Scientist: How does a binder cover exposed hydrophobic side chains while also satisfying the charges and backbone groups around them? That is the problem at this site on a nuclease-like protein from Bosea sp. 124.

The target sequence: MVERVVAHLPVLQENIALAPPFQIINGQSFSNAELSMRLAAISGPERDAVCVADNGDLWACGLAARATLSNLIQTTALNCDAVAGPRRHVEGSCRLPDKASLAARLVALGFARPAQPGHFEVELTEARRHRRGLWNGDWTVRAASPSFVAGQTLPSQASVP

The starting 76-residue minibinder: MKLTKKDKEKIRKALGGSGDNIRILEIGFGDSYVKNGELQEKIPYIIEHDGKEYRVDSAYNPKTNTIKFLPDILER

Here is the predicted structure of the unmutated complex.
């Protein structure tokens, strides 16, 4: 009889240096040549999520969250702790060069929420009080319409007057 | 990124009519590409103006936080 693996214990790796270029997958996930990171302890909108703002307008909050993460890290080395997963996918926490938690920064900007009670409470309170990001609209998330996608080629430099 | 009053006014002026209201009814799946080393995000909208529906596509530049609309406004 051949023994088979039935479970895996988590393996924590600390002080992993991650460097750009990064591919930003959504507002909570990114990859480089070495691995694919999912930020732990937070949740946020999926890439194509659509939100309702306080004024009733729809907005592309999933893409805005992705853009927010991109702006924070696209030229930045990160220091991370991670738990290994299959196929070089890891879940972990990362620190920006100023030592601030990347996840905490996203919560403060209103593009992520704590996944666990007690985490990032100061950042969450600030984001809600200032109605930042998805808190403008009280985190009201809808799916993008599946009936159409962006299809136009970017035209000449002219814009609608 | 949310459409501003100025963004809506550009669309309103291009469409004409007497109404001053632009409602965003739907947002479709976006796409991303790199232009001149900068991330761009294409975002398609269905909007309502004067009881009619239109498709307007945008290009959003996260670095400059600016939106430009693609020139063709399509009636639905």
């Amino acid at each position: 009889m051949v023994e088979r693996v039935v479970a895996h214990l988590p393996v924590l790796q600390e002080n992993i240096a991650l460097a750009p270029p990064f591919q930003i997958i959504n507002g909570q996930s990114f990859s480089n040549a070495e691995l694919s990171m999912r930020l732990a302890a937070i949740s946020g909108p999926e890439r194509d999520a659509v939100c309702v703002a306080d004024n009733g307008d729809l907005w592309a909050c999933g893409l805005a969250a992705r853009a927010t993460l991109s702006n924070l890290i696209q030229t930045t080395a990160l220091n991370c702790d991670a738990v290994a997963g299959p196929r070089r996918h890891v879940e972990g926490s990362c620190r920006l060069p100023d030592k601030a938690s990347l996840a905490a920064r996203l919560v403060a900007l209103g593009f992520a929420r704590p996944a666990q009670p007690g985490h990032f409470e100061v950042e969450l309170t600030e984001a809600r009080r200032h109605r930042r990001g998805l808190w403008n609209g009280d985190w009201t998330v809808r799916a993008a319409s599946p009936s159409f996608v962006a299809g136009q080629t970017l035209p000449s430099q002219a814009s609608v007057p | 990124m949310k459409l501003t009053k100025k963004d809506k006014e550009k669309i309103r002026k291009a469409l004409g009519g007497s109404g001053d209201n632009i409602r965003i009814l739907e947002i479709g799946f976006g796409d991303s590409y790199v232009k001149n080393g900068e991330l761009q995000e294409k975002i398609p909208y269905i909007i309502e103006h004067d009881g009619k529906e239109y498709r307007v596509d945008s290009a959003y530049n996260p670095k400059t936080n600016t939106i430009k609309f693609l020139p063709d406004i399509l009636e639905r």

Colleague: All structures and binding outcomes here are computer predictions, not measurements. Each mutant is compared with the working design, the best so far. Substitutions are always in the binder.

Scientist: What about leucine 3 to proline with proline 62 to methionine? Both are in loops. Leu3 has no steady contact, while Pro62 rests on target Ala67 and hydrogen-bonds to Asn71 through its backbone.

Colleague: Predicted affinity is lower, and no reliable pose emerges. Adding or removing a proline may distort either loop.

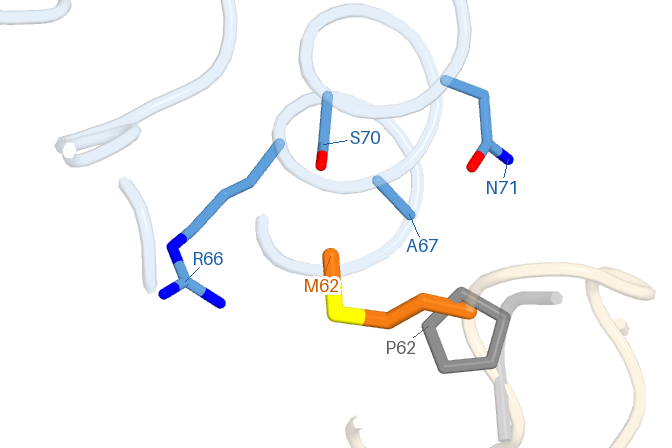
Proline 62 to methionine near target Ala67 and Asn71, with the old side chain gray, the new one orange and target residues blue. Dashes in these pictures mark polar contacts in a single prediction; a bond that most other predictions lack is treated as absent in the text.

Scientist: And isoleucine 27 to threonine with glutamate 41 to methionine? Ile27, in strand 1, lies against target Val50, Leu58, Trp59 and Ala60. Glu41 touches target Leu63 and forms a salt bridge with Arg66.

Colleague: Predicted affinity decreases sharply. The pose is uncertain, but lost hydrophobic packing or lost charge pairing could be responsible.

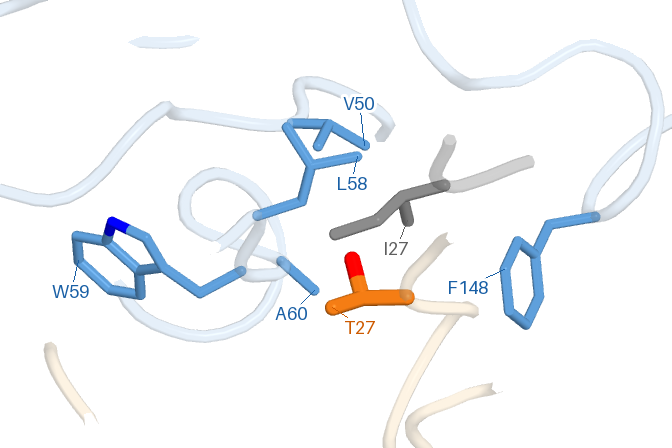
Isoleucine 27 to threonine near target Val50, Leu58 and Trp59.

Scientist: Glycine 30 to serine with proline 44 to phenylalanine? Gly30 grazes target Arg47, Asp48 and Leu63, and Pro44, in strand 3, meets target Phe148, Val149 and Ala150.

Colleague: Predicted affinity is about the same, so neither is kept. The binder shifts, leaving its Phe44 on target Phe148 alone and its Ser30 without a steady partner. Gains and losses elsewhere may cancel.

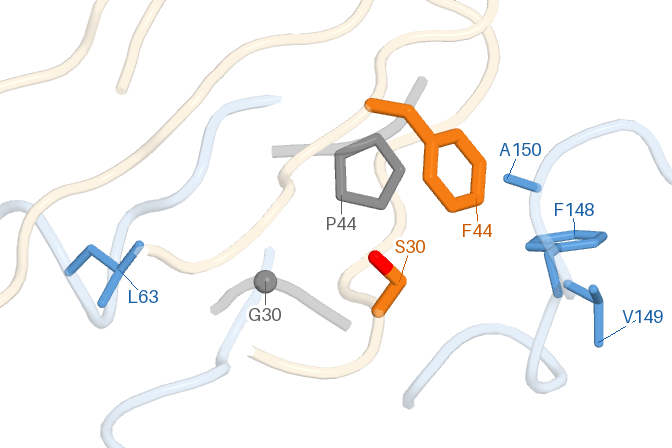
Proline 44 to phenylalanine and glycine 30 to serine, with target Leu63 and Phe148.

Scientist: Take glutamate 26 to glutamine, isoleucine 27 to asparagine, tyrosine 60 to tryptophan and phenylalanine 69 to tyrosine. Beside Ile27, Glu26 hydrogen-bonds to target Ser145 and touches Phe148. The two aromatics only brush the target.

Colleague: This is expected to be a much weaker binder, with no dependable pose. Asparagine probably suits the hydrophobic patch poorly, though any of the four could contribute.

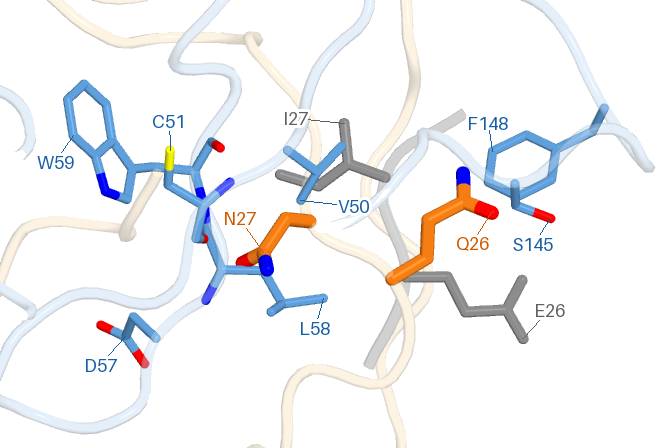
Isoleucine 27 to asparagine and glutamate 26 to glutamine, overlaid on the earlier pose near target Leu58, Trp59 and Ser145.

Scientist: Phenylalanine 29 to histidine with lysine 35 to phenylalanine? Phe29, in strand 1, contacts target Asp48, Ala144, Pro146 and Val149, and Lys35 just reaches target Gln157.

Colleague: Predicted affinity hardly moves. His29 hydrogen-bonds to target Asp48, and Phe35 meets target Ser156 and Gln157, perhaps offsetting the lost packing.

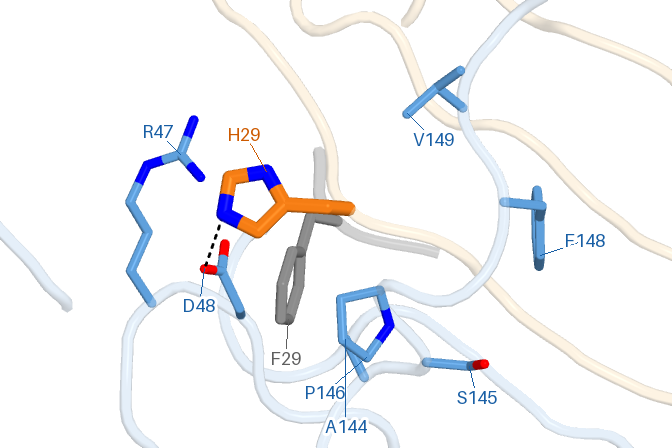
Phenylalanine 29 to histidine near target Asp48, Ala144 and Val149.

Scientist: What of serine 32 to glutamine, lysine 35 to tyrosine, proline 71 to methionine and aspartate 72 to leucine? Loop residue Ser32 hydrogen-bonds to target Arg47 and Arg66. The rest make little or no contact.

Colleague: There is no real change in predicted affinity. Gln32 only skims the arginines and the others have no steady contact, suggesting those hydrogen bonds are dispensable.

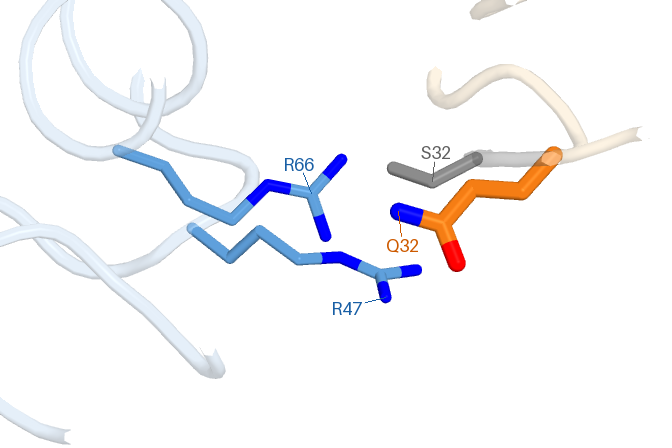
Serine 32 to glutamine beside target Arg47 and Arg66.

Scientist: Isoleucine 27 to aspartate, on the hydrophobic patch, with lysine 68 to arginine, off the interface?

Colleague: Predicted affinity is far lower, and the binder cannot be placed reliably. The cost of burying a carboxylate among nonpolar groups is a likely cause.

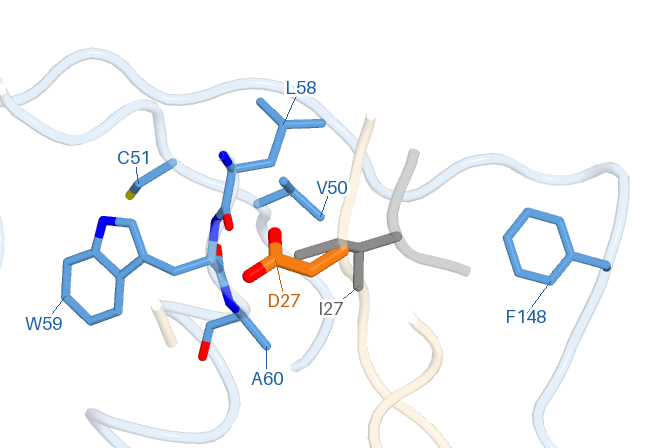
Isoleucine 27 to aspartate, overlaid on the earlier pose near target Val50, Leu58 and Trp59.

Scientist: Aspartate 57 to lysine with phenylalanine 69 to histidine? These binder strand residues only graze target Gly151 and Val160, respectively.

Colleague: A much weaker binder is expected, with no clear pose. Such slight contacts do not explain it, so the binder's own fold may suffer.

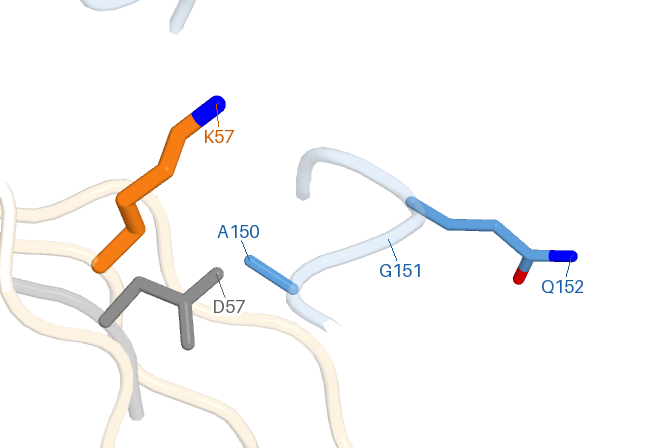
Aspartate 57 to lysine near target Ala150, Gly151 and Gln152.

Scientist: Consider alanine 14 to leucine, serine 32 to leucine, phenylalanine 69 to histidine and aspartate 72 to leucine. Only Ser32, at the target arginines, makes appreciable contact.

Colleague: Predicted affinity decreases greatly, and the pose is unresolved. Sharing His69 with the previous mutant makes that residue a suspect, without isolating it.

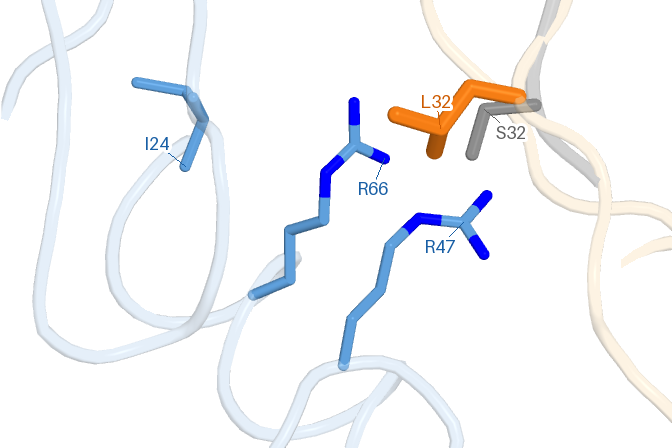
Serine 32 to leucine, overlaid on the earlier pose near target Arg47 and Arg66.

Scientist: Isoleucine 24 to leucine with isoleucine 73 to leucine? Ile24, in strand 1, leans on target Asp57, while Ile73 has no steady partner.

Colleague: Predicted affinity is much lower, with no trustworthy pose to explain why. Possibly the strand prefers isoleucine's beta-branched shape.

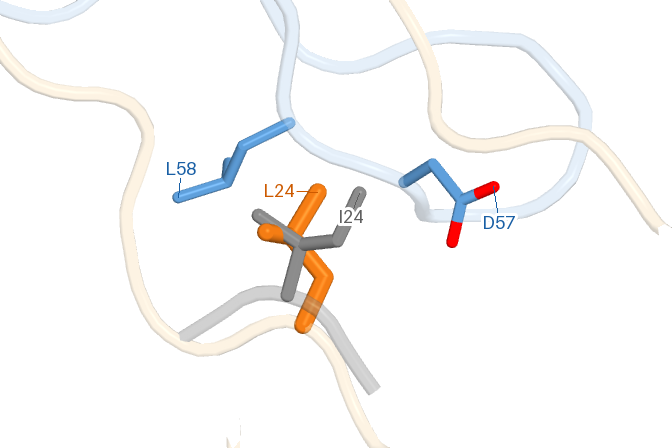
Isoleucine 24 to leucine, overlaid on the earlier pose beside target Asp57 and Leu58.

Scientist: Glycine 30 to serine with isoleucine 43 to leucine? Gly30 makes only glancing contacts, and Ile43, in strand 3, sits against target Ala60 and Leu63.

Colleague: This mutant is expected to be a weaker binder, and its placement is uncertain. Ser30 is tolerated in another pairing, which hints that leucine fits less well.

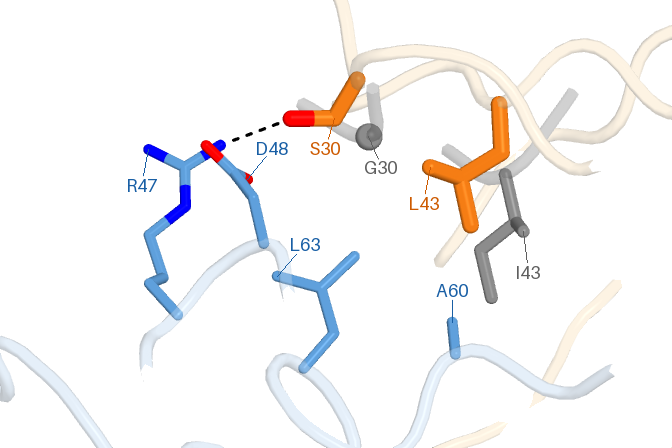
Isoleucine 43 to leucine and glycine 30 to serine, with target Asp48, Ala60 and Leu63.

Scientist: Lysine 2 to arginine with proline 44 to glutamate? Lys2 lies along target Ala53, Trp59 and Asn136, and Pro44 along target Phe148 through Ala150.

Colleague: Predicted affinity increases greatly, and this becomes the working design. Arg2 still touches target Trp59 and Asn136, while Glu44 hydrogen-bonds to target Ser147 and the Phe148 backbone. The pose shifts, pairing the backbones of binder Ile24 and target Leu58, although binder Phe29 loses its bond to target Phe148. The new hydrogen bonds plausibly help, but neither substitution can be credited alone.

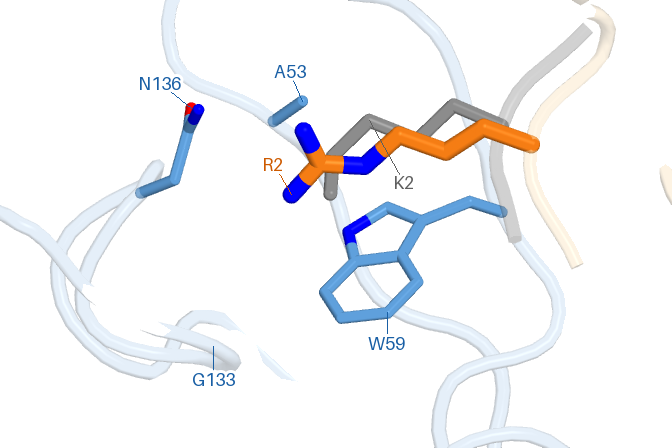
Lysine 2 to arginine near target Ala53, Trp59 and Asn136.

Scientist: Valine 34 to tyrosine, leucine 39 to isoleucine, asparagine 65 to aspartate and leucine 74 to isoleucine? Only Asn65, in strand 5, reaches the target, brushing Ala67 and Asn71.

Colleague: Predicted affinity is higher, and all four join the working design. Asp65 hydrogen-bonds to target Asn71, perhaps because carboxylate is a stronger acceptor. The others still lack steady contacts but could act through the fold.

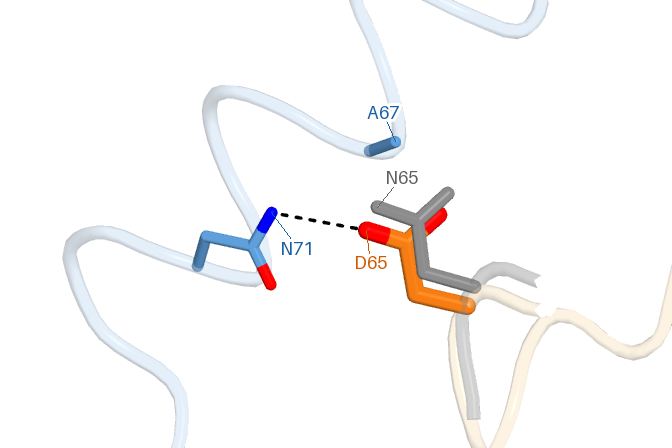
Asparagine 65 to aspartate beside target Ala67 and Asn71.

Scientist: Lysine 8 to methionine with arginine 55 to glutamine? Lys8, in the helix, forms a salt bridge with target Asp57, and Arg55, in strand 4, rests on target Phe148.

Colleague: Predicted affinity decreases steeply. Both replacements scarcely reach those partners. Positive charge probably matters, whether facing the carboxylate, the aromatic ring or both.

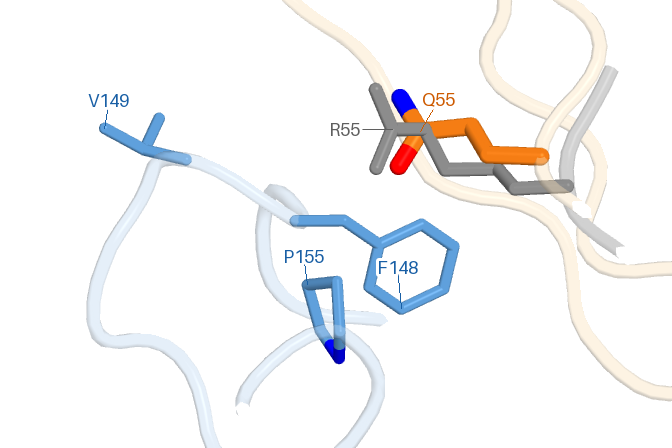
Arginine 55 to glutamine near target Phe148 and Val149.

Scientist: Isoleucine 27 to valine with serine 32 to aspartate? Ile27 now covers target Val50, Leu58 and Trp59, and Ser32 no longer has a steady contact.

Colleague: Predicted affinity is essentially unchanged, so the working design stays. Val27 keeps that packing and the backbone bond to target Ser145, while Asp32 grazes target Arg47. A slightly smaller aliphatic group seems sufficient.

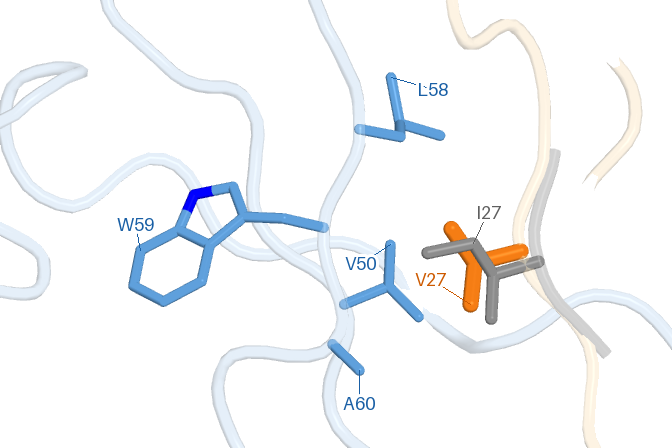
Isoleucine 27 to valine against target Val50, Leu58 and Trp59.

Scientist: And isoleucine 24 to threonine, isoleucine 27 to phenylalanine, lysine 42 to leucine and arginine 55 to threonine? On the target, these respectively engage Asp57 and Leu58, cover the hydrophobic patch, skim Val149 and touch Phe148.

Colleague: That is expected to be a far weaker binder. In a shifted pose, Phe27 still covers the patch, but Thr24 loses the backbone bonds and Thr55 leaves target Phe148. Hydrogen bonds to target Ser145 and Ser147 also disappear. These losses probably outweigh new contacts elsewhere, and the bulky ring may contribute to the shift.

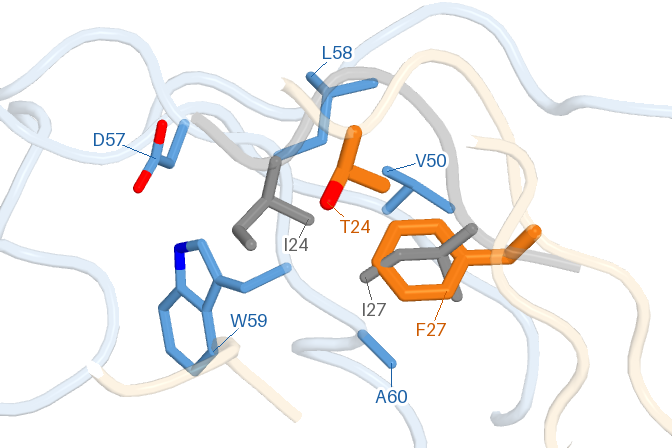
Isoleucine 27 to phenylalanine and isoleucine 24 to threonine near target Val50, Asp57, Leu58 and Trp59.

Scientist: Which design is best overall?

Colleague: The one combining lysine 2 to arginine, valine 34 to tyrosine, leucine 39 to isoleucine, proline 44 to glutamate, asparagine 65 to aspartate and leucine 74 to isoleucine. Its predicted affinity is far higher than the starting design's, and its interface is modelled with confidence.

Its sequence: MRLTKKDKEKIRKALGGSGDNIRILEIGFGDSYYKNGEIQEKIEYIIEHDGKEYRVDSAYNPKTDTIKFLPDIIER

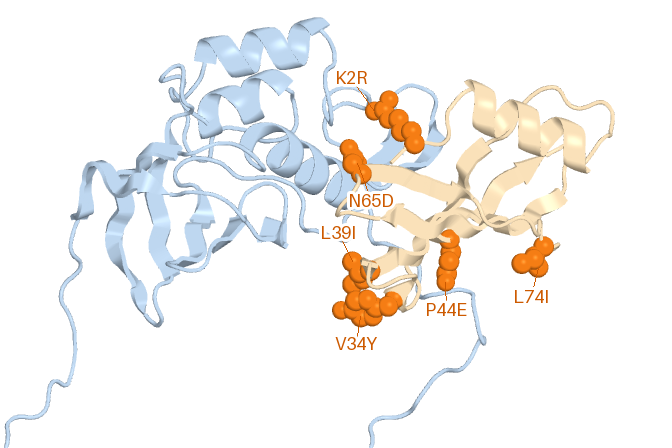
The final complex, with the target pale blue, the binder pale orange and side chains that differ from the start as orange spheres.

Scientist: So what does this target want from a binder?

Colleague: The predictions favor a strand that bonds to the backbones of target Leu58 and Ser145. On it, they favor isoleucine at 24 and a compact aliphatic residue at 27, isoleucine or valine, against target Val50, Leu58 and Trp59. Binder Phe29 and Ile43 extend the packing to target Leu63, and binder Arg2 lies on target Trp59.

Around that core, the favored design has carboxylates at 26, 41, 44 and 65, facing target Ser145, Arg66, Ser147 and Asn71, respectively. Binder Lys8 and Arg23 pair with target Asp57, while binder Ile46 and Arg55 cover target Phe148.

The predictions disfavor mutants with polar or bulky residues at binder position 27, leucine at 24 or 43, threonine at 24, histidine at 69, or neutral residues at 8 and 55. Because the substitutions come in groups, each of these individual preferences remains an inference.